Rebuilding an antibody interface on a Helicobacter aldolase/epimerase domain

Our target is the dihydroneopterin aldolase/epimerase domain-containing protein from unclassified Helicobacter, and the sequence shown may be just one domain of it.

Target sequence: MQSLTLIIENFELEAIIGILDFERKIPQKILLEGVFTYDYHDKDFIDYIRVKNLIKELLETKQYGLIEEALLDIIKHLKQNFNPITSISLTLKKPQITNDCIVGVKVNKTF

Starting antibody, heavy and light variable domains, each numbered sequentially from its first residue: VH: QVQLQESGPGLVKPSETLSLTCSVSGGFLSFPQLTWIRQPPGKGLEWVGYILDGRITNYNPSLKSRITISVAPSKNHFSLELTSMTAADTAVYYCARDQQKKNKFSVYWGQGTLVTVSS VL: DIVMTQSPVSLPVTPGEPASISCNSSQSLVNPFGINLVDWYLQKPGQSPKLMIYLASYRAFGVPDRFSGSGSGTDFTLKISRVEAEDVGVYYCMQSLQRPRTFGPGTRVDIK

Every structure here is a model and every verdict on binding is a computed score, so nothing you hear has been measured at the bench.

The first trial makes three replacements in the starting antibody: heavy F31->Y, heavy F105->Y and light R101->Y. Together they leave, by prediction, an equally good binder, and the starting design stays the best so far. Heavy F31, in the first heavy loop, rests on the target's Q63 and Y64; as tyrosine it keeps Y64, and its backbone hydrogen-bonds to R24. Heavy F105, in the third heavy loop, lies against R24 and K25, and Y105 does the same. Light R101, in the third light loop, forms a salt bridge with D21, while Y101 scarcely reaches that residue. Perhaps the new bond at R24 offsets the lost charge pair, but the three changes can't be separated.

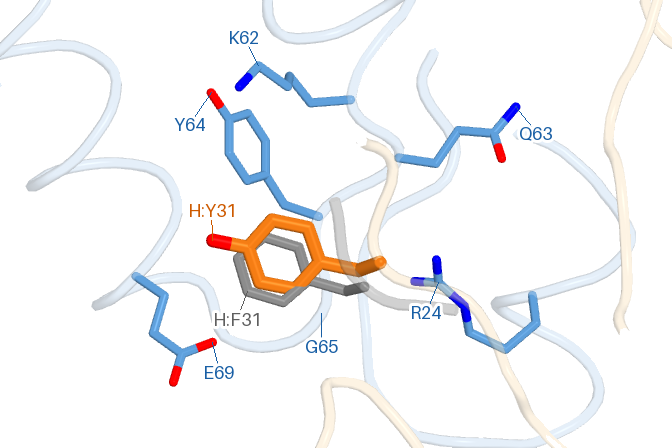
Heavy F31->Y with target residues R24, K62, Q63, Y64, G65 and E69; the old side chain is gray, the new one orange and the target blue. Throughout, dashed lines are the polar contacts of just the one model drawn; some don't hold up in repeat predictions, and the text doesn't count them.

The second trial goes back to the starting design and brings in heavy L52->F, light I35->V and light S96->R. It is through this trio that the binder is modified, and its predicted affinity for the target falls steeply, so the set is dropped. In the starting design, heavy L52, in the second heavy loop, sits on I19; light I35, in the first light loop, sits on F22; and light S96, in the third light loop, hydrogen-bonds to D21. With the replacements in, the model can't settle on a trustworthy arrangement, so there are no new contacts to read. We can't say which change does the damage. An arginine facing D21 sounds attractive on charge alone, yet it doesn't rescue this combination.

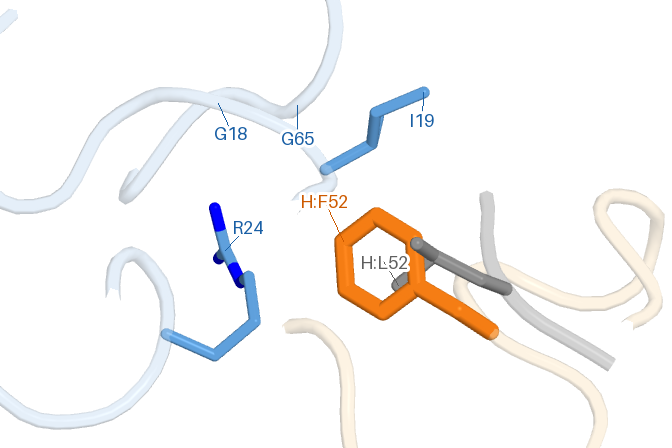
Heavy L52->F, drawn with target residues G18, I19, R24 and G65.

The third trial is a single replacement, heavy Q100->I, in the third heavy loop. Carrying it, the binder is predicted to bind like the best design so far, which remains the starting one. Q100 touches I16 and Q63, and its side chain hydrogen-bonds to the backbone of K25. I100 can't make that bond, but it lies against I16, K25 and Q63. Nearby, the heavy S30 side chain picks up a bond to the backbone of K62, and heavy F31 reaches I19 and R24. A plausible reading is that greasy contact makes up for the lost polar one.

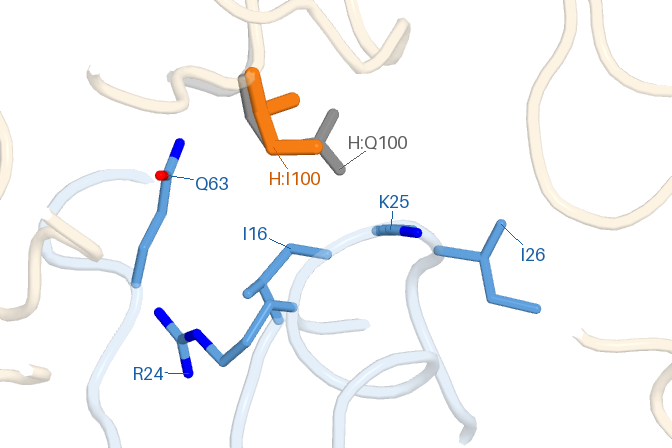
Heavy Q100->I, drawn with target residues I16, R24, K25, I26 and Q63.

The fourth trial combines heavy R55->H, heavy Q99->D and heavy Q100->V. The three likely make the binder, relative to the best design so far, a plainly tighter one, and all three are carried forward. In the second heavy loop, R55 only grazes L66, and H55 grazes both L66 and E69. In the third, Q99 has no steady partner, whereas D99 hydrogen-bonds to Q63. V100 gives up the side-chain bond to K25 but lies against I16 and K25, and its backbone bonds to Q63. Heavy D53 now bonds to the backbone of G65, and heavy F31 reaches D73, though S30 lets go of K62. The extra polar contacts may well help, but no single replacement can claim the gain.

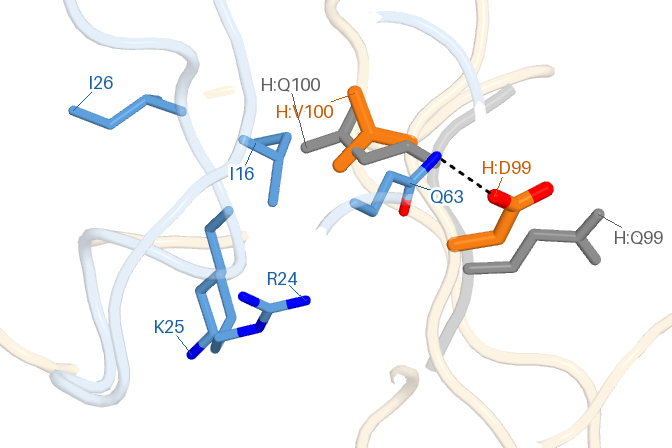
Heavy Q100->V and heavy Q99->D, drawn with target residues I16, R24, K25, I26 and Q63.

The fifth trial replaces heavy F28->S, near the start of the first heavy loop. The complex between the target and this variant is predicted to bind more tightly than the best design so far, again by a plain margin, and S28 is kept. Here the contacts are no help. Neither F28 nor S28 holds on to the target. Elsewhere, heavy P32 settles on Q63, but D99 and the V100 backbone both lose their hydrogen bonds to Q63, and V100 loses K25. On that tally we might expect a loss, so the predicted gain stays unexplained.

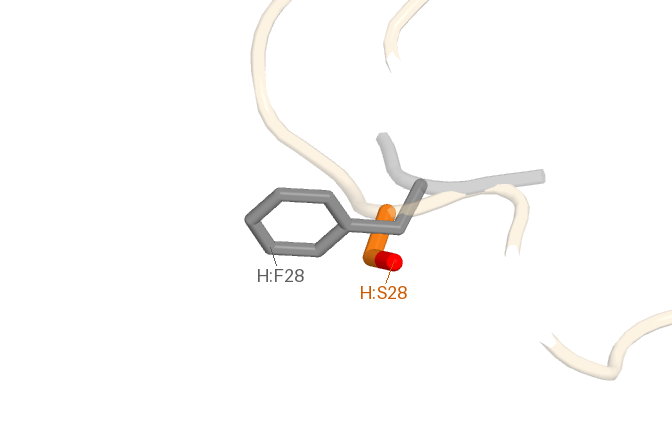
Heavy F28->S, with no target residue close enough to be drawn.

The sixth trial moves to the light chain. Mutant light L37->P; the target binding, as predicted, diminished. L37 stays. It sits in the first light loop, at the edge of things, brushing D21 and F22. P37 still brushes D21 but no longer meets F22. Meanwhile the D99 side chain and the V100 backbone regain their bonds to Q63, and heavy P32 leaves it. Losing a little greasy contact with F22 may contribute, but it is a small change, and the contacts don't fully account for the result.

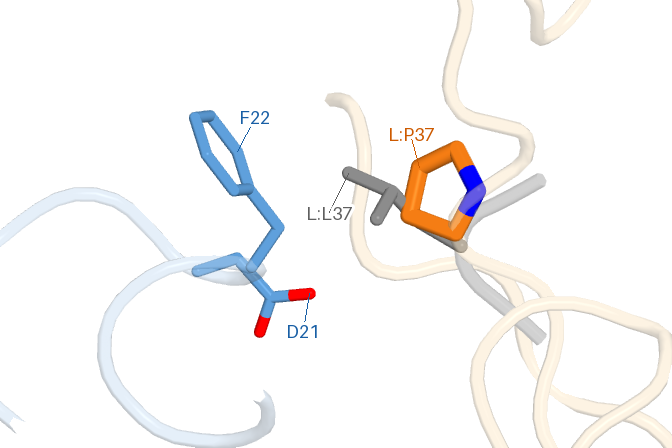
Light L37->P, drawn with target residues D21 and F22.

The seventh trial takes heavy F105->R, light L55->Y and light S96->E together. They leave a far weaker binder, by prediction, and none is carried forward. Before the change, heavy F105 rests on K25; light L55, in the second light loop, covers F22, K25 and I26; and light S96 hydrogen-bonds to D21. Afterwards the model has no dependable placement for the new side chains. Charge offers one likely reason: R105 would bring a positive group towards K25, and E96 a negative one towards D21. How much L55->Y adds to the trouble, we can't tell.

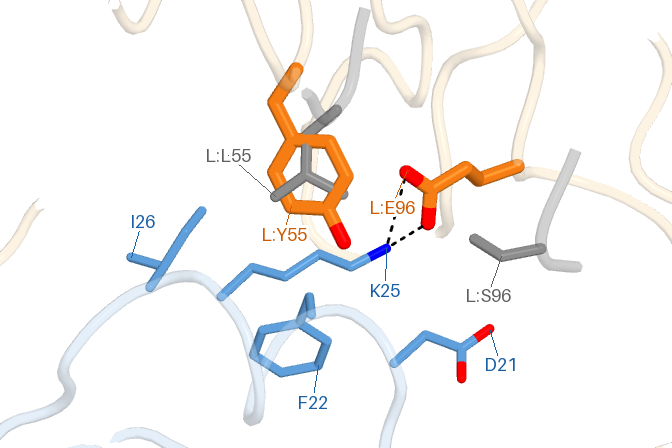
Light L55->Y and light S96->E, drawn with target residues D21, F22, K25 and I26.

The eighth trial has heavy D53->G, heavy F105->Y and light Y54->D. It is through these that the binder is modified, and its predicted affinity for the target falls, again by a large margin; the best design so far is unchanged. The D53 side chain, in the second heavy loop, hydrogen-bonds to the backbone of G65 and L66 and lies against G65 and E69. G53 has no side chain to do any of this. Y105 keeps its place on K25, but light D54 hardly meets K25, where Y54 had rested. The whole binding pose shifts, and heavy F31 and P32 lose contacts with K62, D73 and Q63. The missing D53 bonds are a reasonable suspect, though not an isolated one.

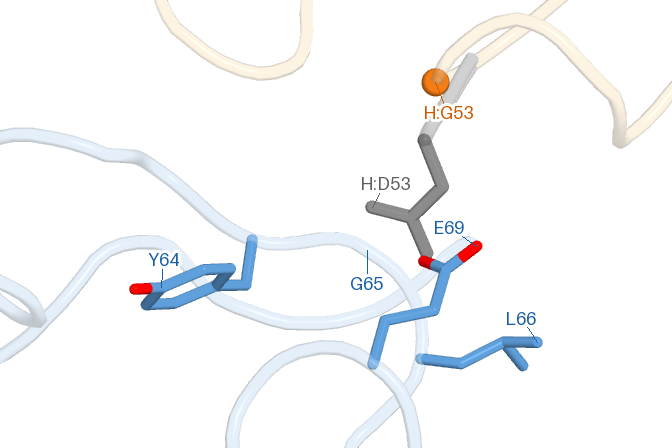
Heavy D53->G, drawn with target residues Y64, G65, L66 and E69.

The ninth trial joins heavy F105->L, light N31->F and light Y58->R. Carrying them, the binder is predicted to bind like the best design so far, which stays as it is. L105 still rests on K25, and R58, in the second light loop, still rests on I26, as Y58 did. In the first light loop, N31 only grazes F22, while F31 covers L20 and F22. But light F33 gives up those same two residues. One aromatic ring seems to stand in for another, which would fit a level result.

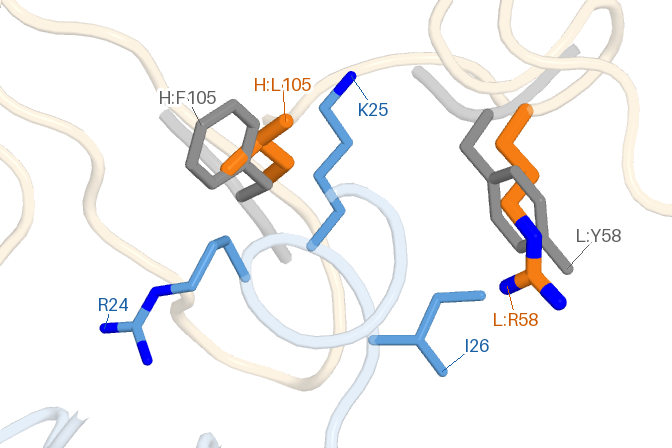
Heavy F105->L and light Y58->R, drawn with target residues R24, K25 and I26.

The tenth trial returns to the same heavy position alone, with F105->A. This likely makes the binder, relative to the best design so far, neither tighter nor looser, and F105 stays. Even the small alanine keeps contact with K25. Around it, heavy L52 reaches G65, D99 hydrogen-bonds to Q63, and V100 touches K25. Those neighbors may compensate for the smaller side chain.

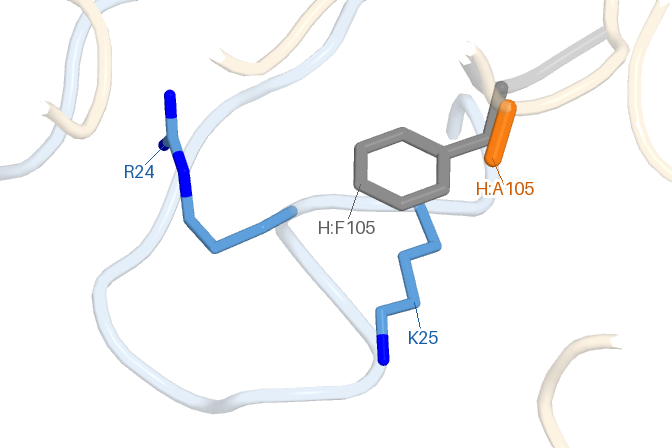
Heavy F105->A, drawn with target residues R24 and K25.

The eleventh trial is heavy V100->N. The complex between the target and this variant is predicted to bind less tightly than the best design so far, so V100 is retained. N100 still touches I16, and its side chain even gains a hydrogen bond to the backbone of R24. The losses lie around it: F31 leaves D73, P32 leaves Q63, and D53 now sits near E69 as one negative charge beside another. That repulsion may outweigh the new bond.

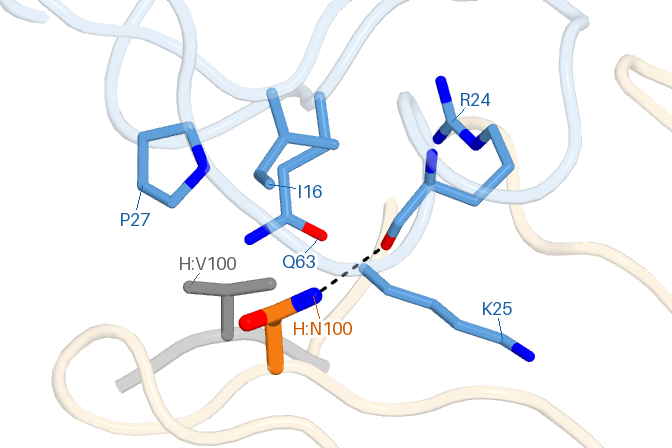
Heavy V100->N, drawn with target residues I16, R24, K25, P27 and Q63.

The twelfth trial is at heavy 105 once more. Mutant heavy F105->V; the target binding is predicted to be diminished, and phenylalanine stays. V105 rests on K25 just as F105 does, and no other contact changes. Size can't be the simple answer either, since the smaller alanine holds level. The contacts leave this one unexplained.

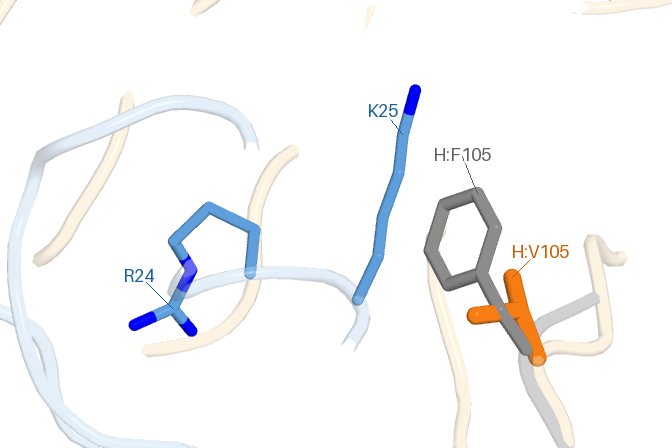
Heavy F105->V, drawn with target residues R24 and K25.

The thirteenth trial replaces light I35->Y, in the first light loop. It leaves a stronger binder, by prediction, with a plain gain, and Y35 is carried forward. I35 rests on F22 alone; Y35 keeps F22 and adds I26. A larger, aromatic side chain can cover more of this greasy patch, which probably helps.

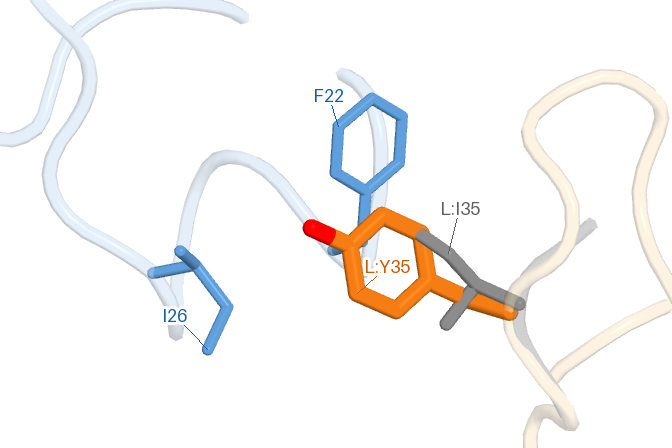
Light I35->Y, drawn with target residues F22 and I26.

The fourteenth trial puts in heavy D53->N, heavy N103->A and light R101->A. It is through them that the binder is modified, and its predicted affinity for the target falls far below that of the best design so far, so none is kept. N53 hydrogen-bonds to E69 but loses D53's bonds to the backbone of G65 and L66. N103, in the third heavy loop, rests on P27; A103 barely meets it. Light A101 has no charge to pair with D21. Losing several polar contacts at once likely hurts, but the shares can't be divided.

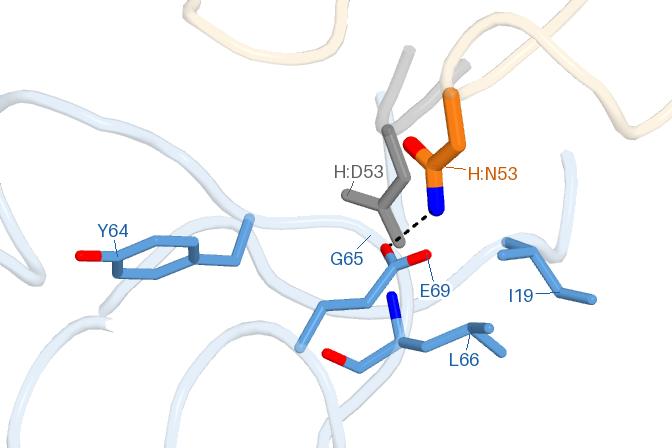
Heavy D53->N, drawn with target residues I19, Y64, G65, L66 and E69.

That was the last trial. The overall best is therefore the design from trial thirteen, with heavy F28->S, R55->H, Q99->D and Q100->V plus light I35->Y, and it is predicted to bind far better than the start.

Final antibody, heavy and light variable domains: VH: QVQLQESGPGLVKPSETLSLTCSVSGGSLSFPQLTWIRQPPGKGLEWVGYILDGHITNYNPSLKSRITISVAPSKNHFSLELTSMTAADTAVYYCARDDVKKNKFSVYWGQGTLVTVSS VL: DIVMTQSPVSLPVTPGEPASISCNSSQSLVNPFGYNLVDWYLQKPGQSPKLMIYLASYRAFGVPDRFSGSGSGTDFTLKISRVEAEDVGVYYCMQSLQRPRTFGPGTRVDIK

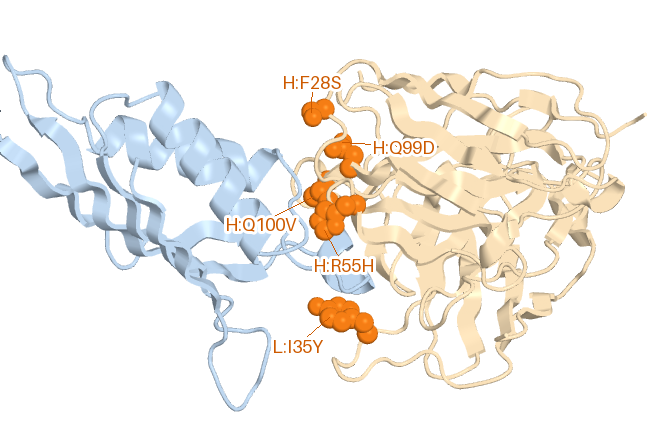
The whole final complex, target pale blue and binder pale orange, with the side chains that differ from the start as orange spheres.

So what does this target want, as far as the predictions go? Against its greasy patch of L20, F22 and I26, they favor broad, nonpolar or aromatic side chains from the light chain: F33, L55, Y58 and above all Y35, whose gain was seen in isolation. At the target's G65 and L66, they favor a side chain that bonds to the backbone, as heavy D53 does; glycine and asparagine there both came in sets that fell far. At heavy 100, beside I16, valine is preferred to asparagine.

Around the target's charges, light D39 pairs with K25 and light R101 with D21. The first was never tested, and the second is uncertain, because losing it was harmless in one set and part of a large fall in another. Light S96 is best left alone, since both charged replacements sat in failing sets. Heavy 105 is forgiving: tyrosine, leucine and alanine all appear in level results, though valine costs something, and arginine beside K25 looks risky. Finally, keep light L37 rather than proline, and take serine at heavy 28, remembering that the contacts don't tell us why it helps.